# Mutations in a minibinder directed at the RsbW kinase

The binder covered a largely helical surface of the serine-protein kinase RsbW from Mycobacteriales, where leucine and tyrosine side chains lay among charged ones. The starting design, a 64-residue minibinder, met this surface mainly through its second and third helices. All structures and binding outcomes described here came from calculation, and none from experiment.

Target sequence: MATLFGGDDSRTDSSISTAGARMEELLFTDEPADADRASELRRELGDWLNELGVDPDRAYDVVLATYEAIANSVEHAYRDHTDRGTLDIRVLCGAQGRIDVKVTDRGDWATRNSDPNRGRGVPLMRALADTAAVTSDQNGTTVHMIWDAIGTS

Starting binder: LPEQLRYLPSSSSPINKERFKLYLRWYERNKLFDPEILELMREIAEQIGAEPAFRRFEERIRAQ

Each variant was made from, and compared with, the best design so far, called the template. Mutated residues always belong to the binder, and the partners they touch to the target.

(1) Arg19 was changed to Gln. In helix 2, the arginine had lain against the target's Tyr67 and formed a salt bridge with Glu68. Computed binding went down sharply, and the variant could not be docked reliably. Glutamine, shorter and neutral, probably replaced neither the charge pairing nor the nonpolar contact with the ring.

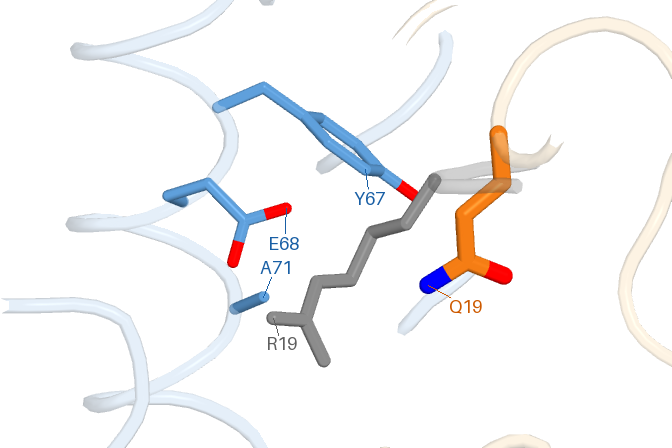
Arg19 to Gln beside Tyr67, Glu68 and Ala71, with the old side chain in gray, the new one in orange and target residues in blue. Each close-up shows one of several predicted models, with close polar atoms joined by dashes; the text follows the consensus of the predictions, so the two can differ.

(2) Tyr7, a helix 1 residue with no consistent target contact, was changed to Arg. The modelled interface was essentially unchanged, and the template stayed. Arginine also found no steady partner, suggesting that this position lay outside the interface.

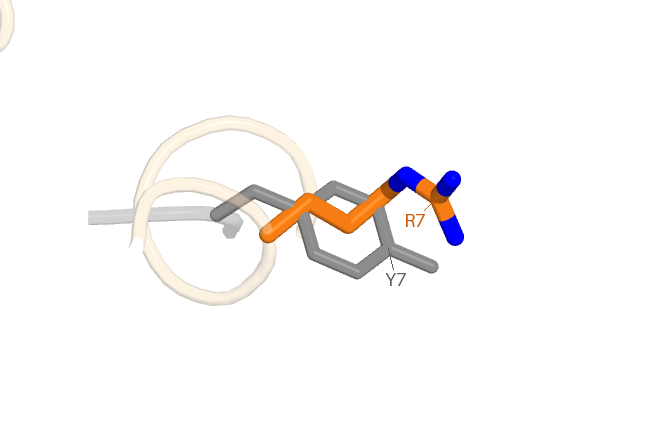
Tyr7 to Arg, with no target residue near enough to show.

(3) Arg29 to Glu was combined with Leu40 to His. Arg29 had paired with the target's Asp57, hydrogen-bonded to the Pro56 backbone and touched Tyr60, while Leu40, in helix 3, had rested on Leu124. The calculation disfavored the pair and yielded no trustworthy binding geometry. Repulsion from Asp57 or a poorer nonpolar contact with Leu124 could each have been responsible.

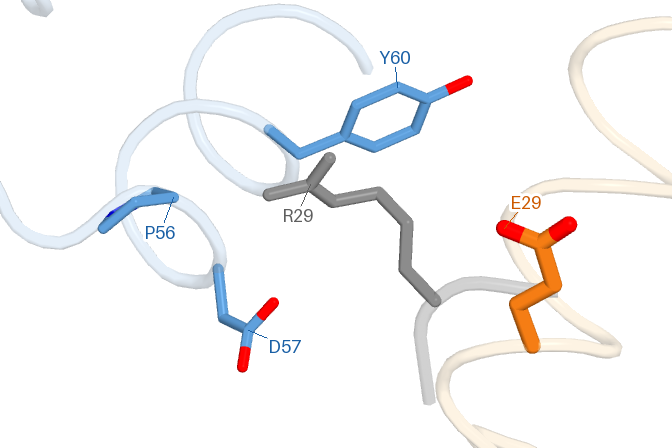
Arg29 to Glu near Pro56, Asp57 and Tyr60, with the variant superimposed on the template's pose.

(4) This variant carried Pro14 to Ala, Arg19 to Ile and Tyr23 to His. Pro14 had grazed the target's Ala35, and Arg19 had engaged Tyr67 and Glu68. Tyr23 had touched Leu64, Leu124 and Glu68, hydrogen-bonding to the last. The modelled interface deteriorated severely, leaving the binder's placement uncertain. Disturbing two central helix 2 contacts at once was a plausible cause.

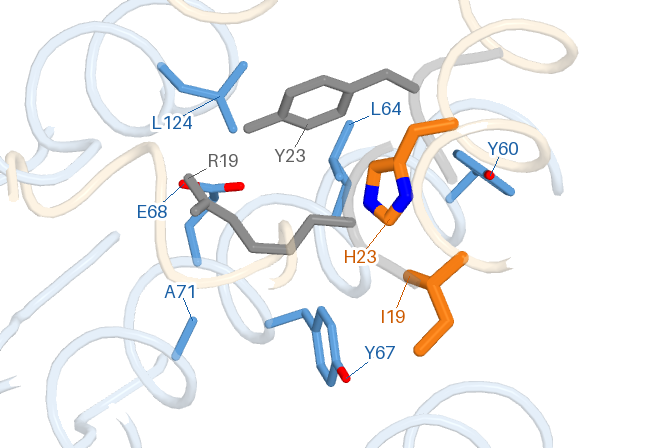
Arg19 to Ile and Tyr23 to His, overlaid on the template's pose near Leu64, Tyr67, Glu68 and Leu124.

(5) Ile15 to Asn accompanied Tyr23 to Asp. Ile15 had nestled among the target's Tyr67, Ala71, Val74 and Glu75, and Tyr23 had spanned Leu64, Glu68 and Leu124. The mutations were expected to reduce affinity greatly, and no dependable pose emerged. Both put polar groups against largely nonpolar surface, and aspartate may also have repelled Glu68.

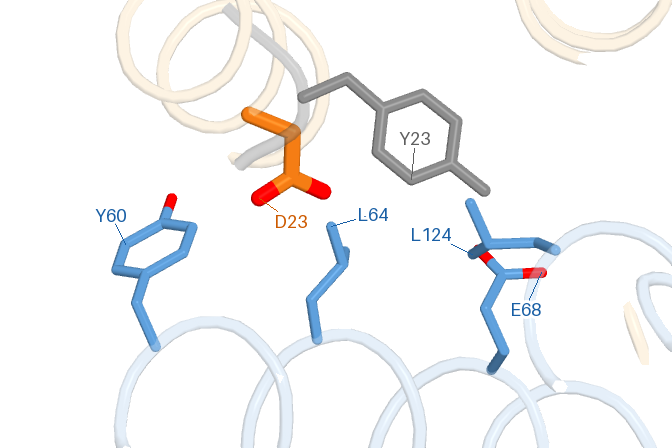
Tyr23 to Asp, overlaid on the template's pose among Tyr60, Leu64, Glu68 and Leu124.

(6) Tyr23 to Leu was tested alone, replacing the ring that touched the target's Leu64 and Leu124 and hydrogen-bonded to Glu68. The modelled interface improved, and this variant became the template. Leu23 kept both leucine contacts without the hydrogen bond, and the binder's Arg19 additionally reached Ala71. A hydrophobic fit apparently mattered more here than bonding to Glu68.

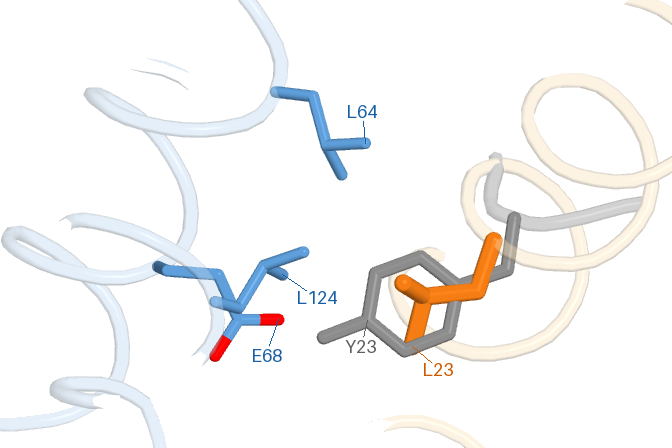
Tyr23 to Leu with Leu64, Glu68 and Leu124.

(7) The mutations were Arg19 to Leu, Leu23 to Met and Leu40 to Phe. Arg19 had contacted the target's Tyr67, Ala71 and Glu68, Leu23 the two leucines, and Leu40 Arg120 and Leu124. Computed binding held about level, so the template was retained. Leu19 lay against Tyr67 and Glu68, Met23 kept both leucines, and Phe40 added Glu68 and Gly121. The salt bridge was therefore dispensable in this combination, perhaps because extra packing compensated.

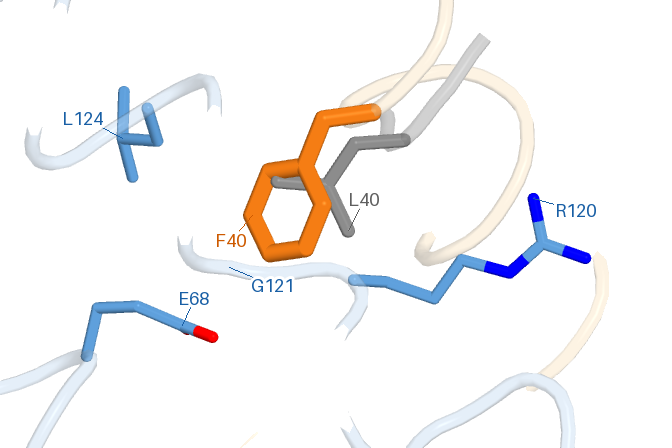
Leu40 to Phe among Glu68, Arg120, Gly121 and Leu124.

(8) Leu23 to Thr was paired with Glu43 to Met. Leu23 had sat on the target's Leu64 and Leu124, and Glu43, in helix 3, had formed a salt bridge with Arg120. Computed binding went down. Thr23 only brushed its neighbors, Met43 had no steady partner, and the binder shifted, taking Ile37 and Leu40 off Leu124. Threonine was probably too small and polar, although the lost salt bridge may have contributed.

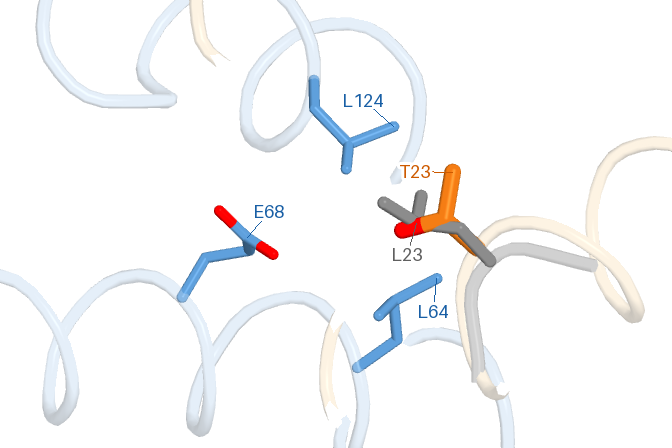
Leu23 to Thr near Leu64, Glu68 and Leu124.

(9) Leu23 to Trp came with Trp26 to Phe. Leu23 had touched the target's Leu64 and Leu124, while Trp26 had covered Tyr60, Leu64 and Leu128 and hydrogen-bonded to Asp61. The calculation showed no clear preference, and the template stood. In a shifted pose, Trp23 added Leu128 and a hydrogen bond to Glu68, and the binder's Tyr7 met Arg120. Phe26 lost Tyr60 and Asp61, and Ile37 and Leu40 left Leu124, so gains and losses seemingly cancelled.

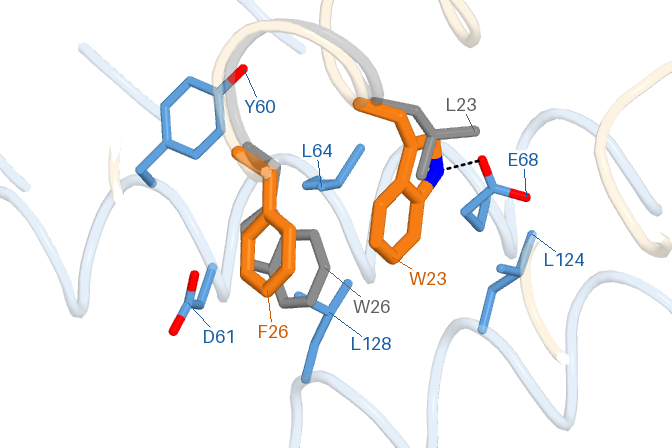
Leu23 to Trp and Trp26 to Phe with Tyr60, Asp61, Leu64, Glu68, Leu124 and Leu128.

(10) Ser13 to Leu, Ile37 to Tyr and Leu40 to Trp were introduced together. Ser13, in a loop, had no stable partner in this template, whereas Ile37 and Leu40 both touched the target's Leu124, and Leu40 also Arg120. The variant was strongly disfavored by the calculation. The binder moved, Leu13 reached Glu75 and Tyr78, and Leu23 lost Leu64. Neither new ring held a contact, suggesting that together they were too bulky for the Leu124 patch.

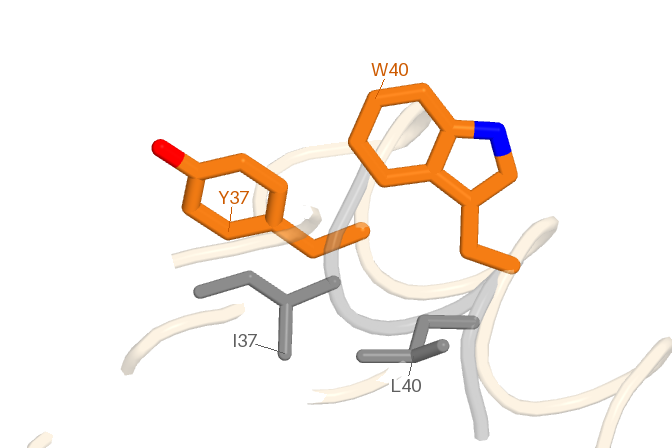
Ile37 to Tyr and Leu40 to Trp, with the old binder laid onto the new pose and no target residue close enough to draw.

(11) Helix 2 received Arg19 to Gly, Leu23 to His and Arg29 to Lys. The original residues had met the target's Tyr67, Glu68 and Ala71, its Leu64 and Leu124, and its Asp57 and Tyr60, respectively. Computed binding fell steeply, with no credible docked arrangement. Removing one central side chain and making another polar probably mattered more than the charge-preserving lysine.

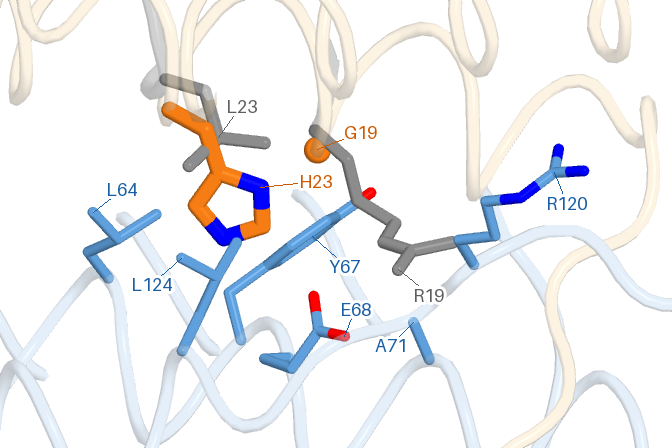
Arg19 to Gly and Leu23 to His near Leu64, Tyr67, Glu68 and Leu124.

(12) Ser12 to Val was combined with Arg25 to Gly. Ser12, in the loop, lacked a steady contact, and Arg25 only skimmed the target's Tyr60. The pair was expected to enhance affinity and was carried forward. Neither new residue gained a partner, so their own contacts did not explain the result. Elsewhere, Ile15 reached Ala35, Trp26 and Arg29 gained backbone hydrogen bonds involving Tyr60 and Pro56, and Leu22 lost its packing against Tyr60. Helix 2 may have settled slightly differently.

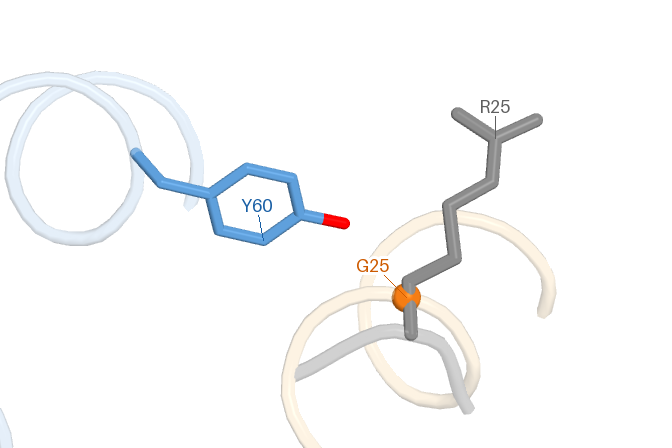
Arg25 to Gly beside Tyr60.

(13) This variant carried Glu18 to Ile, Arg29 to Gln and Glu43 to Asp. Glu18 had paired with the target's Arg42 and touched Tyr67, Arg29 had engaged Pro56, Asp57 and Tyr60, and Glu43 now lacked a steady partner. Computed binding went up, making this the template. Ile18 lay against Ser39 and Tyr67, Gln29 hydrogen-bonded to Asp57 and the Pro56 backbone while still touching Tyr60, and Asp43 grazed Arg120. Leu40 gained Pro123 and Ile44 gained Leu124, though Leu23 lost Leu124 and contacts with Ala35 disappeared. New packing may have outweighed two lost salt bridges, but no single mutation could be credited.

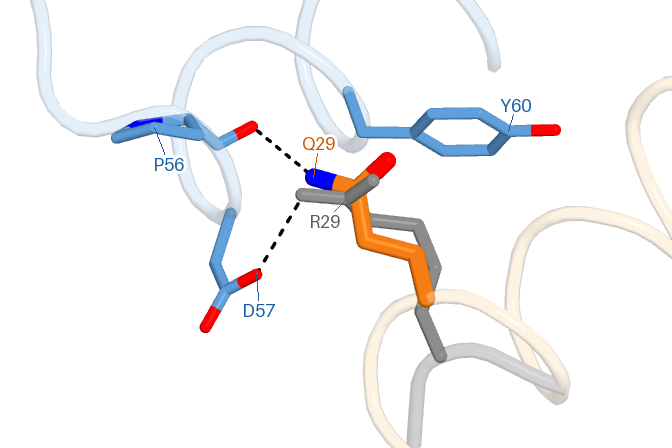
Arg29 to Gln with Pro56, Asp57 and Tyr60.

(14) Ser13 to Gly accompanied Arg19 to Gln. Ser13 had marginal contact with the target's Glu75, while Arg19 still touched Tyr67 and Ala71 and paired with Glu68. The modelled interface deteriorated drastically, and the pose became unreliable. Given the first variant, glutamine was the likelier cause.

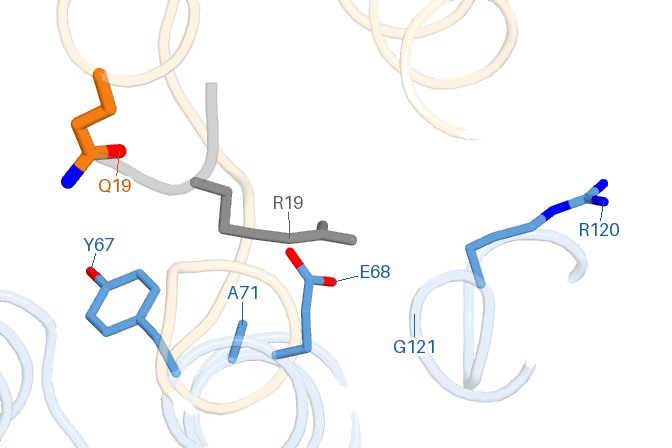
Arg19 to Gln, superimposed on the template's pose near Tyr67, Glu68 and Ala71.

(15) Tyr7 to Arg was combined with Leu23 to His. Tyr7 had no stable contact, and Leu23 rested on the target's Leu64. A large reduction in affinity was predicted. His23 touched Leu64 and Leu124 and hydrogen-bonded to Glu68, but Ile37 and Ile44 left Leu124, and Gln29 lost its bond to Pro56. Since Arg7 had earlier made little difference, histidine was probably responsible, perhaps through the cost of burying a polar ring.

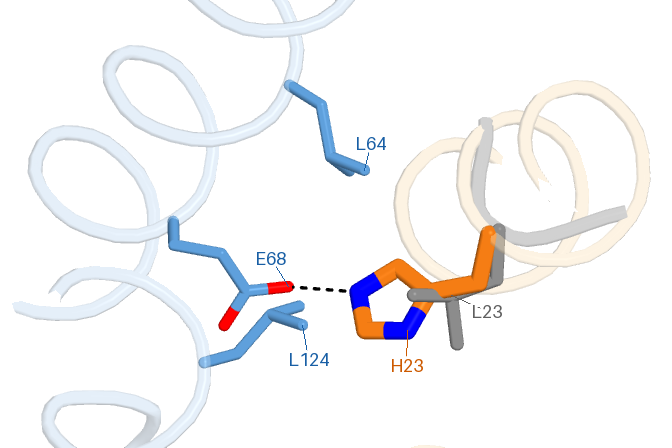
Leu23 to His among Leu64, Glu68 and Leu124.

(16) The mutations were Gly25 to Ala, Gln29 to Lys and Leu40 to Arg. Gly25 had skimmed the target's Tyr60, Gln29 had engaged Pro56, Asp57 and Tyr60, and Leu40 had covered Pro123 and Leu124. The calculation heavily disfavored this variant. The pose shifted, Ala25 still only grazed Tyr60, and Lys29 kept just Asp57, as a salt bridge. Arg40 abandoned its nonpolar partners, touching Arg120 and pairing with Glu68. The new ion pairs apparently could not replace the lost packing and hydrogen bonds.

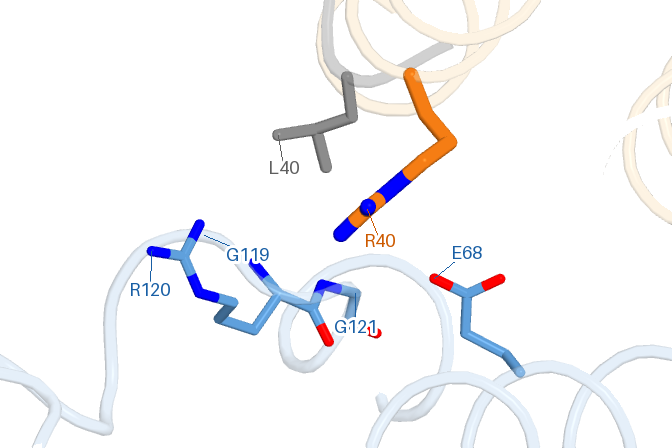
Leu40 to Arg near Glu68, Gly119, Arg120 and Gly121, with the old binder laid onto the new pose.

Variant 13 was the best design overall, with a confidently modelled interface and far better computed binding than the start. It carried Ser12 to Val, Glu18 to Ile, Tyr23 to Leu, Arg25 to Gly, Arg29 to Gln and Glu43 to Asp.

Final binder: LPEQLRYLPSSVSPINKIRFKLLLGWYEQNKLFDPEILELMRDIAEQIGAEPAFRRFEERIRAQ

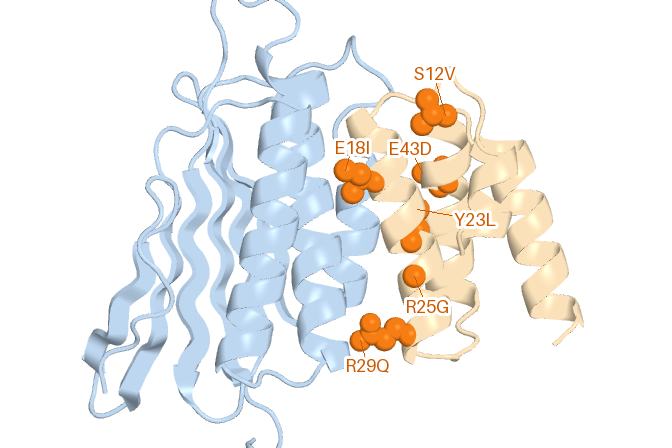
The final complex, with the target in pale blue, the binder in pale orange and the side chains that differ from the start as orange spheres.

Against this target, the predictions favored a largely hydrophobic helix 2 face. The binder's Ile15, Ile18 and Leu22 surrounded the target's Tyr67, Leu23 rested on Leu64, and Trp26 covered Tyr60, Leu64 and Leu128 while hydrogen-bonding to Asp61. Position 19 was best left as arginine, paired with Glu68, although leucine was tolerated in one combination. Glutamine at 29 supplied hydrogen bonds to Pro56 and Asp57. On helix 3, aliphatic side chains at 37, 40 and 44 suited Leu124.

The predictions argued against glutamine at 19 and, from combined mutations, against small or polar residues at 23, histidine or arginine at 40, and large rings at 37 and 40 together. They generally favored preserving nonpolar packing over adding salt bridges.